# A helical minibinder against the protein D3E3M2

This site on the protein with UniProt accession D3E3M2 poses a mixed chemical problem: leucines and tyrosines lie among acidic and basic side chains on a largely helical surface. A binder has to cover nonpolar patches while leaving the neighboring charges either partnered or in water.

Target sequence: MVELRVNAGNVKNPNVHKIGIIALGSHLENHGPALPIDTDAKIASHIAFQASLESGAKFLGVIYPAHELKEINHGIHVSLEDLTDEIVKVLKSAKKFLRISSVIIVNGHGGNLPIVTTLYDIEERTGLLITLNSKIIESEGPHGGSGELSMAKALGIIDESQVENQTNLEEYGEVGLYMFGEARRNDPNIEEGALDVEENGVYVDDVYGQELLKLAINSVLLDVEKQLDSHYGY

Starting minibinder, 101 residues: SDEELAEKIEELLERAKELVRRAIELDREGRYEEAFRLYLEAIELLLRALRKLYRALEKEPDPERREELRKEIEELRREIEEYLKRAEELREILWEERAEK

Folding the sequences together gives this model.
Amino acid sequence: MVELRVNAGNVKNPNVHKIGIIALGSHLENHGPALPIDTDAKIASHIAFQASLESGAKFLGVIYPAHELKEINHGIHVSLEDLTDEIVKVLKSAKKFLRISSVIIVNGHGGNLPIVTTLYDIEERTGLLITLNSKIIESEGPHGGSGELSMAKALGIIDESQVENQTNLEEYGEVGLYMFGEARRNDPNIEEGALDVEENGVYVDDVYGQELLKLAINSVLLDVEKQLDSHYGY
Amino acid sequence: SDEELAEKIEELLERAKELVRRAIELDREGRYEEAFRLYLEAIELLLRALRKLYRALEKEPDPERREELRKEIEELRREIEEYLKRAEELREILWEERAEK
Repeated sequence: MVELRVNAGNVKNPNVHKIGIIALGSHLENHGPALPIDTDAKIASHIAFQASLESGAKFLGVIYPAHELKEINHGIHVSLEDLTDEIVKVLKSAKKFLRISSVIIVNGHGGNLPIVTTLYDIEERTGLLITLNSKIIESEGPHGGSGELSMAKALGIIDESQVENQTNLEEYGEVGLYMFGEARRNDPNIEEGALDVEENGVYVDDVYGQELLKLAINSVLLDVEKQLDSHYGY
Repeated sequence: SDEELAEKIEELLERAKELVRRAIELDREGRYEEAFRLYLEAIELLLRALRKLYRALEKEPDPERREELRKEIEELRREIEEYLKRAEELREILWEERAEK
């Protein structure tokens, strides 16, 4: 069996080779007509990849399956248990072959937030220190709204010819999660986002999109620093 | 409402101003990791305020008020760029300090 030179390449810190950065989907969700169904995965993977370039941590790719509340049916999702099991499977393989000791998961999808309740299980089953970074979810605003449109423009994945149709909520009610009445009744943050899109519309600004991406990338880089300090004793 | 939007913008800007003041103090004291964290927190609040300013501009029918909003947006974008640049400089300092040990 070939032996991989896992520490080869440009390294800013000798322990950073032991850190993996992986993006977490979704890639199967409607985001209105202006955004692709894999918007979450493309945004999260860009953030994860850029953080890996700047830090020297290993880029582990993207986990595409995603979780969501049953009352939100804008895409194809899996249970929390199945998502947790998939994360464990991928990270066990990464630990075995790349000799990593910790991972930063860059979450691109709000429906994945319940993973916080299974992080300890993931850590026990993999033997890895896990940090979940959901900064972009916290900063971007409503589903399919201005934040995602602006980042999509910065990344070159927006269909600008469809932006004027993005708030046709009769047809594209997944925007702002507007059509999901039970979810809106159960979560005031979802209700706020739906009302925002309905009342205020959307806009596209690629400079704003770049600033959101930079915020999220630097947040992941801060997580790299924290892992270097607390886990590796540097 | 328009009044609620303006109040939320003012609240965000005030909170961000306090974080920036604290970040600058930490930066001057050489407490770079703490300053870096506070700059990022401030930038997040400023980006939220910027998003709300774009909404205010979209809804504003009065040409003179629209021009005032454009100026506020441009000033805020310059501030965000400056704080992002400083945060990135602090990150580079932190990486250099770690590499020397």

All structures and binding effects described here are computed estimates, with no experiment behind them. The binder meets the target mainly through its second and third helices. Each mutant derives from the running best, initially the starting design, and every mutated position belongs to the binder.

## 1. A to K at position 6

As a result of this mutation, predicted affinity decreases. A6, in helix 1, has no lasting target contact, and the mutant cannot be placed reliably on the target, so contacts do not explain the loss. The starting design stays.

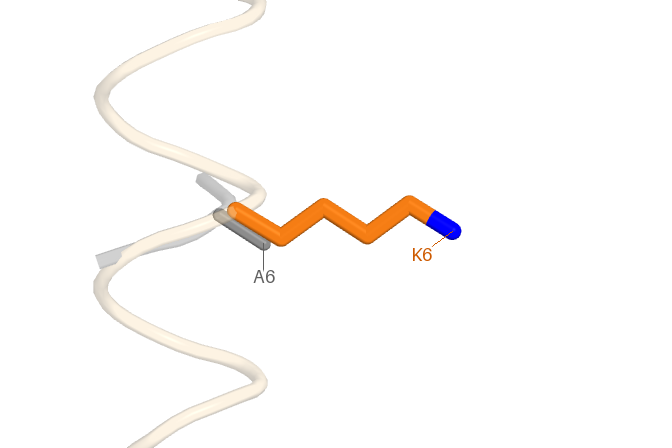
A to K at position 6, with the old binder overlaid on the new pose and no target residue near enough to draw; close-ups show old side chains gray, new ones orange and target residues blue. These views use one predicted model apiece and draw its polar contacts as dashes; the text counts only contacts that most of the models share.

## 2. E to N at position 81

For this mutation, the predicted trend in binding is flat. Neither side chain at this helix 3 position engages the target consistently, which may be why removing the charge matters little. E81 stays.

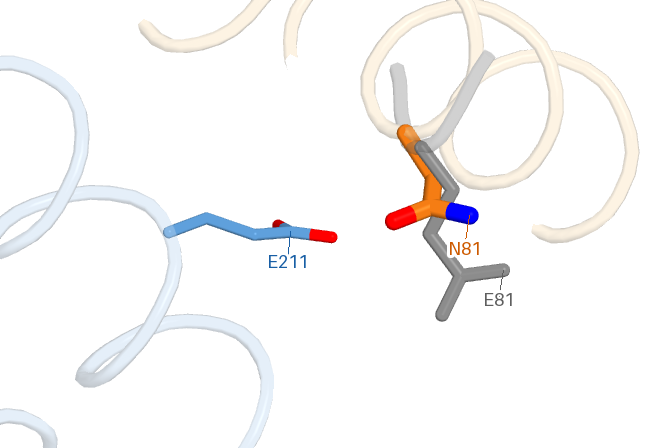
E to N at position 81, with target E211.

## 3. R to Q at position 55, L to A at 57, L to M at 84

These mutations leave the design a far stronger predicted binder. In helix 2, Q55 replaces a salt bridge to target D196 with a hydrogen bond and still rests against target N200. Position 57 has no persistent contact before or after.

In helix 3, L84 touches target E211, whereas M84 also reaches target K214 and L215. Flexible methionine plausibly fits the leucine and the lysine's hydrocarbon stem better, but no mutation is isolated. All three enter the running best.

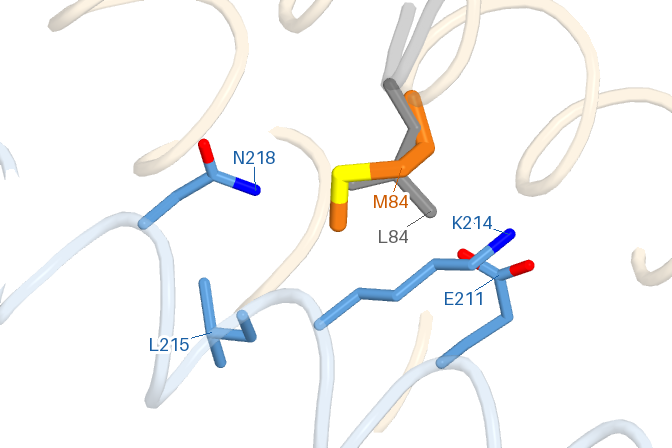
L to M at position 84, with target E211, K214, L215 and N218.

## 4. Q to E at position 55

The resulting mutant is predicted to bind about as tightly as the running best. Glutamate trades the hydrogen bond to target D196 for one to target N200 and sets its negative charge beside the aspartate's. The new bond may offset these costs. Q55 stays.

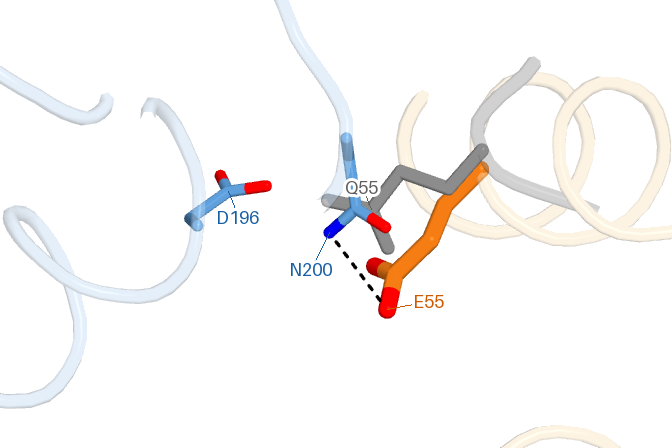
Q to E at position 55, with target D196 and N200.

## 5. R to I at position 51, Y to I at 54, R to N at 77

In the predictions, this mutant looks like a large step backward. Beforehand, R51 in helix 2 and R77 in helix 3 form salt bridges with target D196 and D205, respectively. Binder Y54 also hydrogen-bonds to the latter and joins R51 against target Y203.

The mutant has no dependable binding geometry. Losing both positive partners of the aspartates is a likely cause, though the three effects cannot be separated. None is kept.

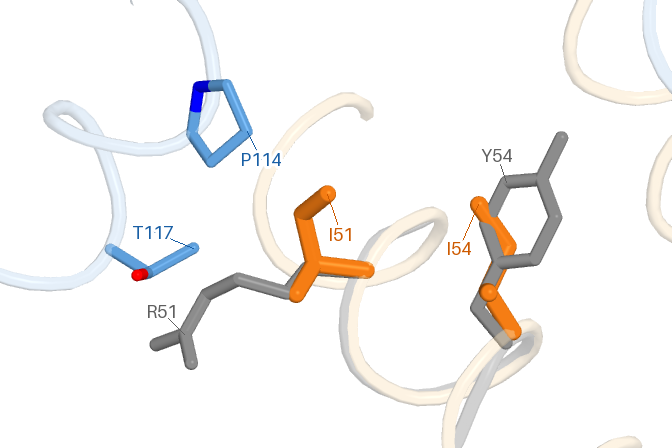
R to I at position 51 and Y to I at 54, with the old binder overlaid on the new pose and target P114 and T117 drawn.

## 6. A to K at position 6, Q to E at 55

With these mutations, predicted affinity holds. E55 again gives up the hydrogen bond to target D196 and brings like charges together, while staying against target N200. K6 finds no steady partner, and its earlier penalty is not evident here. Neither is kept.

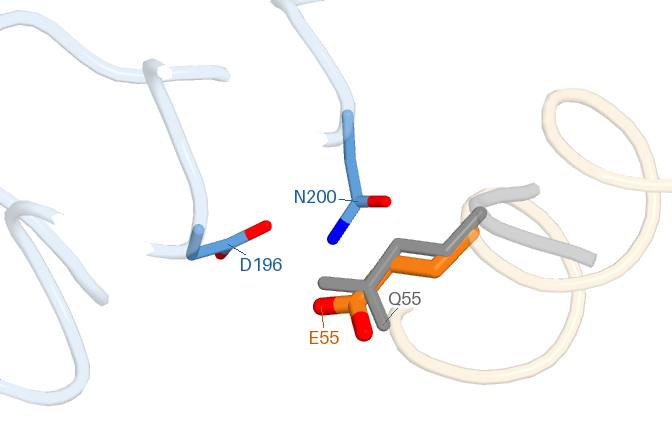
Q to E at position 55, with target D196 and N200.

## 7. A to K at position 6, R to E at 37, Y to S at 54

For this combination, the direction of predicted binding is upward. In helix 2, E37 preserves the contact with target L222 and adds a salt bridge to target K226, a pairing that arginine cannot make. The small S54 loses tyrosine's contacts with target D205 but still touches target Y203, as binder Q55 and E58 now do. K6 remains without a partner.

The charge reversal is an attractive explanation, although it is not tested alone. All three are carried forward.

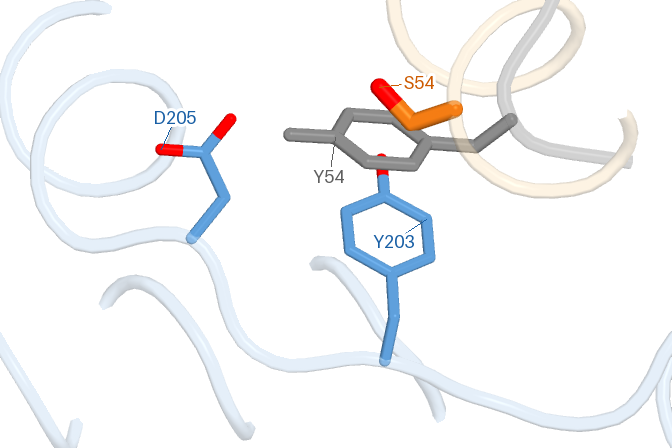
Y to S at position 54, with target Y203 and D205.

## 8. E to R at position 58, I to V at 73, E to A at 81

These mutations leave the design about equally good in modeled binding. R58, in helix 2, lies against target Y203 as glutamate does. In helix 3, position 73 has no steady contact either way, and A81 removes a like charge near target E211 while scarcely reaching it. Any relief of repulsion brings no evident net gain, and none is kept.

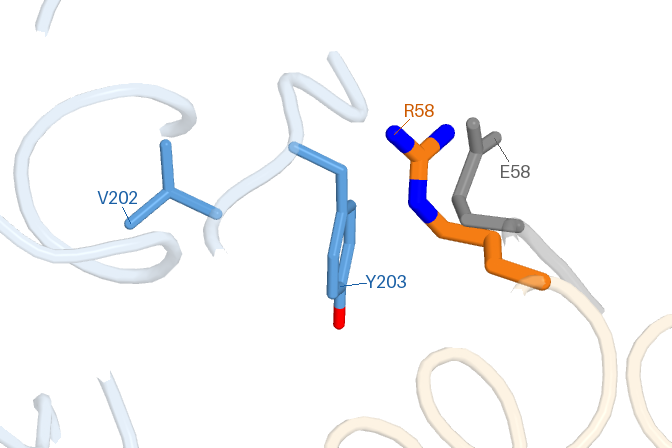
E to R at position 58, with target V202 and Y203.

## 9. E to V at position 58

This mutant is expected to bind about as tightly as the running best. Valine takes over glutamate's contact with target Y203, suggesting that this contact needs no particular charge. E58 stays.

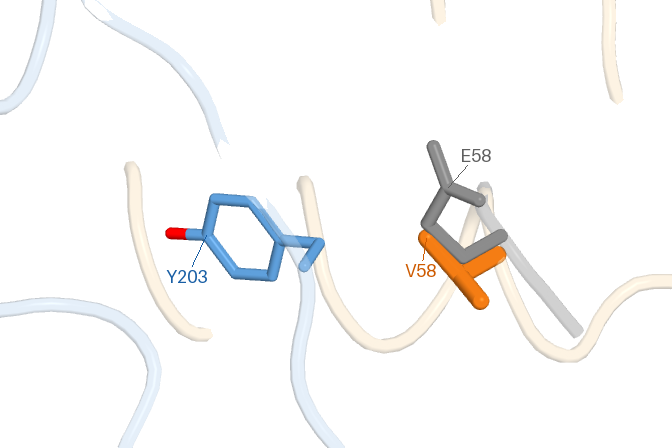
E to V at position 58, with target Y203.

## 10. E to A at position 96

The computed result looks like a wash. Neither residue at this helix 3 position holds a contact with the target, so the shorter side chain probably has little to lose. E96 stays.

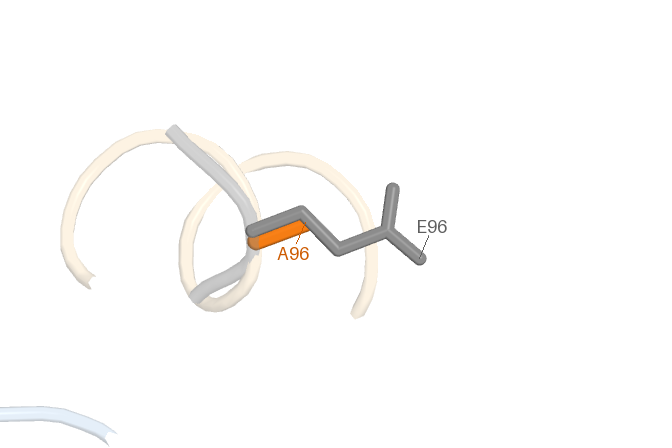
E to A at position 96, with no target residue near enough to draw.

## 11. E to R at position 58, E to A at 81

As a result of this pair, predicted affinity is essentially unchanged. R58 keeps the contact with target Y203 and adds a hydrogen bond to the backbone of target V202. A81 again removes a negative charge near target E211. These seemingly helpful changes do not explain the flat result, and neither is kept.

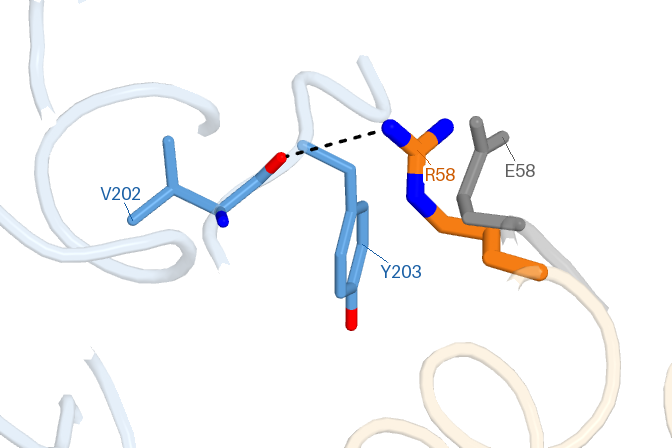
E to R at position 58, with target V202 and Y203.

## 12. E to R at position 58, W to E at 95

With this pair, predicted binding moves slightly upward. R58 again touches target Y203 and bonds to the backbone of target V202. In helix 3, tryptophan's contact with target N13 gives way to a salt bridge between E95 and target K12. Binder R91 meanwhile loses its bonds to target E54 and N218, which may limit the gain.

The earlier neutral mutants containing R58 hint that E95 contributes, without isolating it. Both are carried forward.

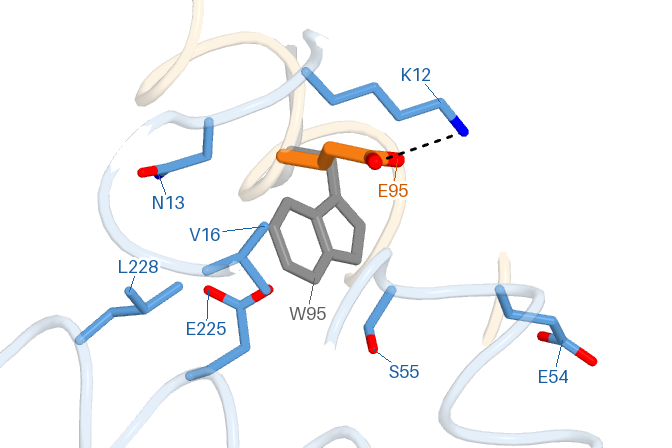
W to E at position 95, with target residues including K12, N13 and E225.

## 13. K to Y at position 59

This mutation leaves the design a slightly weaker predicted binder. K59, in helix 2, hydrogen-bonds to target N200, while tyrosine leans on that residue and bonds to its backbone. Binder R58 loses its bond to target V202. That loss, or the removal of a positive charge beside an acidic stretch, may outweigh the added packing. K59 stays.

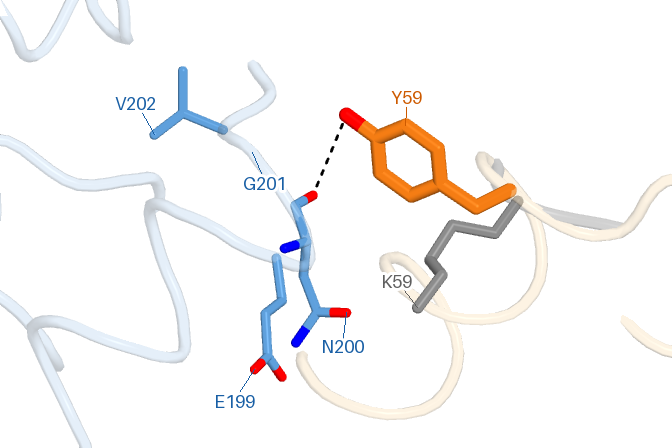
K to Y at position 59, with target E199, N200, G201 and V202.

## 14. E to N at position 33, R to M at 91, E to W at 95

The resulting binder is modeled as about as tight as the running best. N33, in helix 2, removes a negative charge near target E225 and D229. M91, in helix 3, keeps the contact with target L221 and adds target E225. W95 gives up the salt bridge to target K12 but spreads over a broader patch and hydrogen-bonds to target E225.

Losses elsewhere, including binder L40 against target L222, may cancel these gains. None is kept.

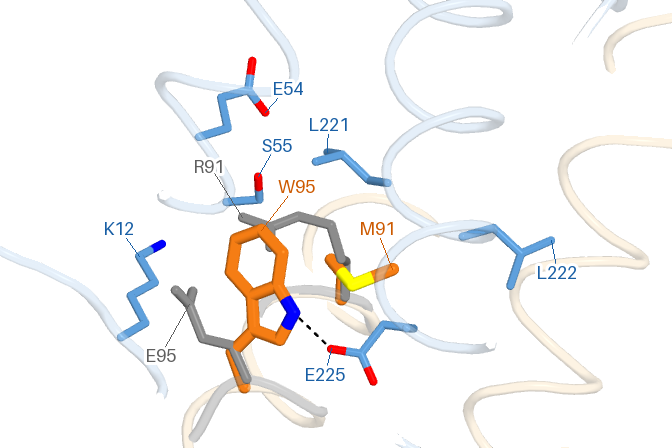
E to W at position 95 and R to M at 91, with target K12, E54, S55, L221, L222 and E225.

## What the target asks of a binder

The overall best is mutant 12, predicted to bind far better than the start. It carries K6, E37, S54, Q55, A57, R58, M84 and E95.

Final sequence: SDEELKEKIEELLERAKELVRRAIELDREGRYEEAFELYLEAIELLLRALRKLSQAARKEPDPERREELRKEIEELRREIEEYMKRAEELREILEEERAEK

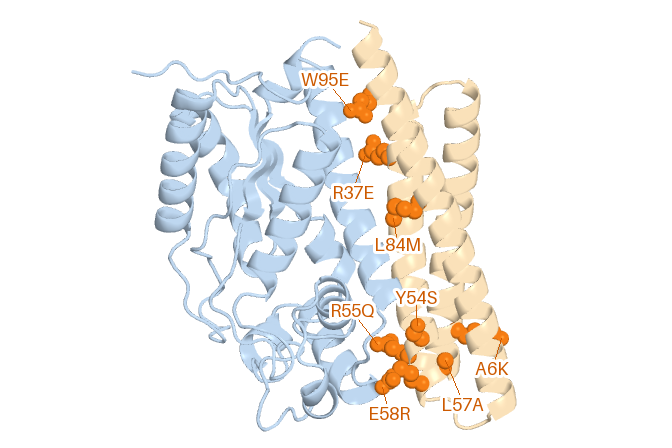
The final complex, with the target pale blue, the binder pale orange and side chains that differ from the start as orange spheres.

The predictions favor a nonpolar center ringed by complementary charges. Binder F36, L40, L47 and M84 cover the patch around target Y208, L212, L215 and L222, though only position 84 is varied here. Around them, the favored design sets arginines at 51, 77 and 98 against target D196, D205 and the E225/D229 pair, and glutamates at 37, 44 and 95 against target K226, K135 and K12. Most of these assignments rest on modeled contacts or grouped mutations.

Binder position 55 accepts glutamine or glutamate, 54 accommodates serine, 58 tolerates varied chemistry, and 59 slightly prefers lysine to tyrosine. The predictions argue most strongly against stripping the polar groups from 51, 54 and 77 together, and they give no assurance that an extra contact or one less repulsion will improve binding.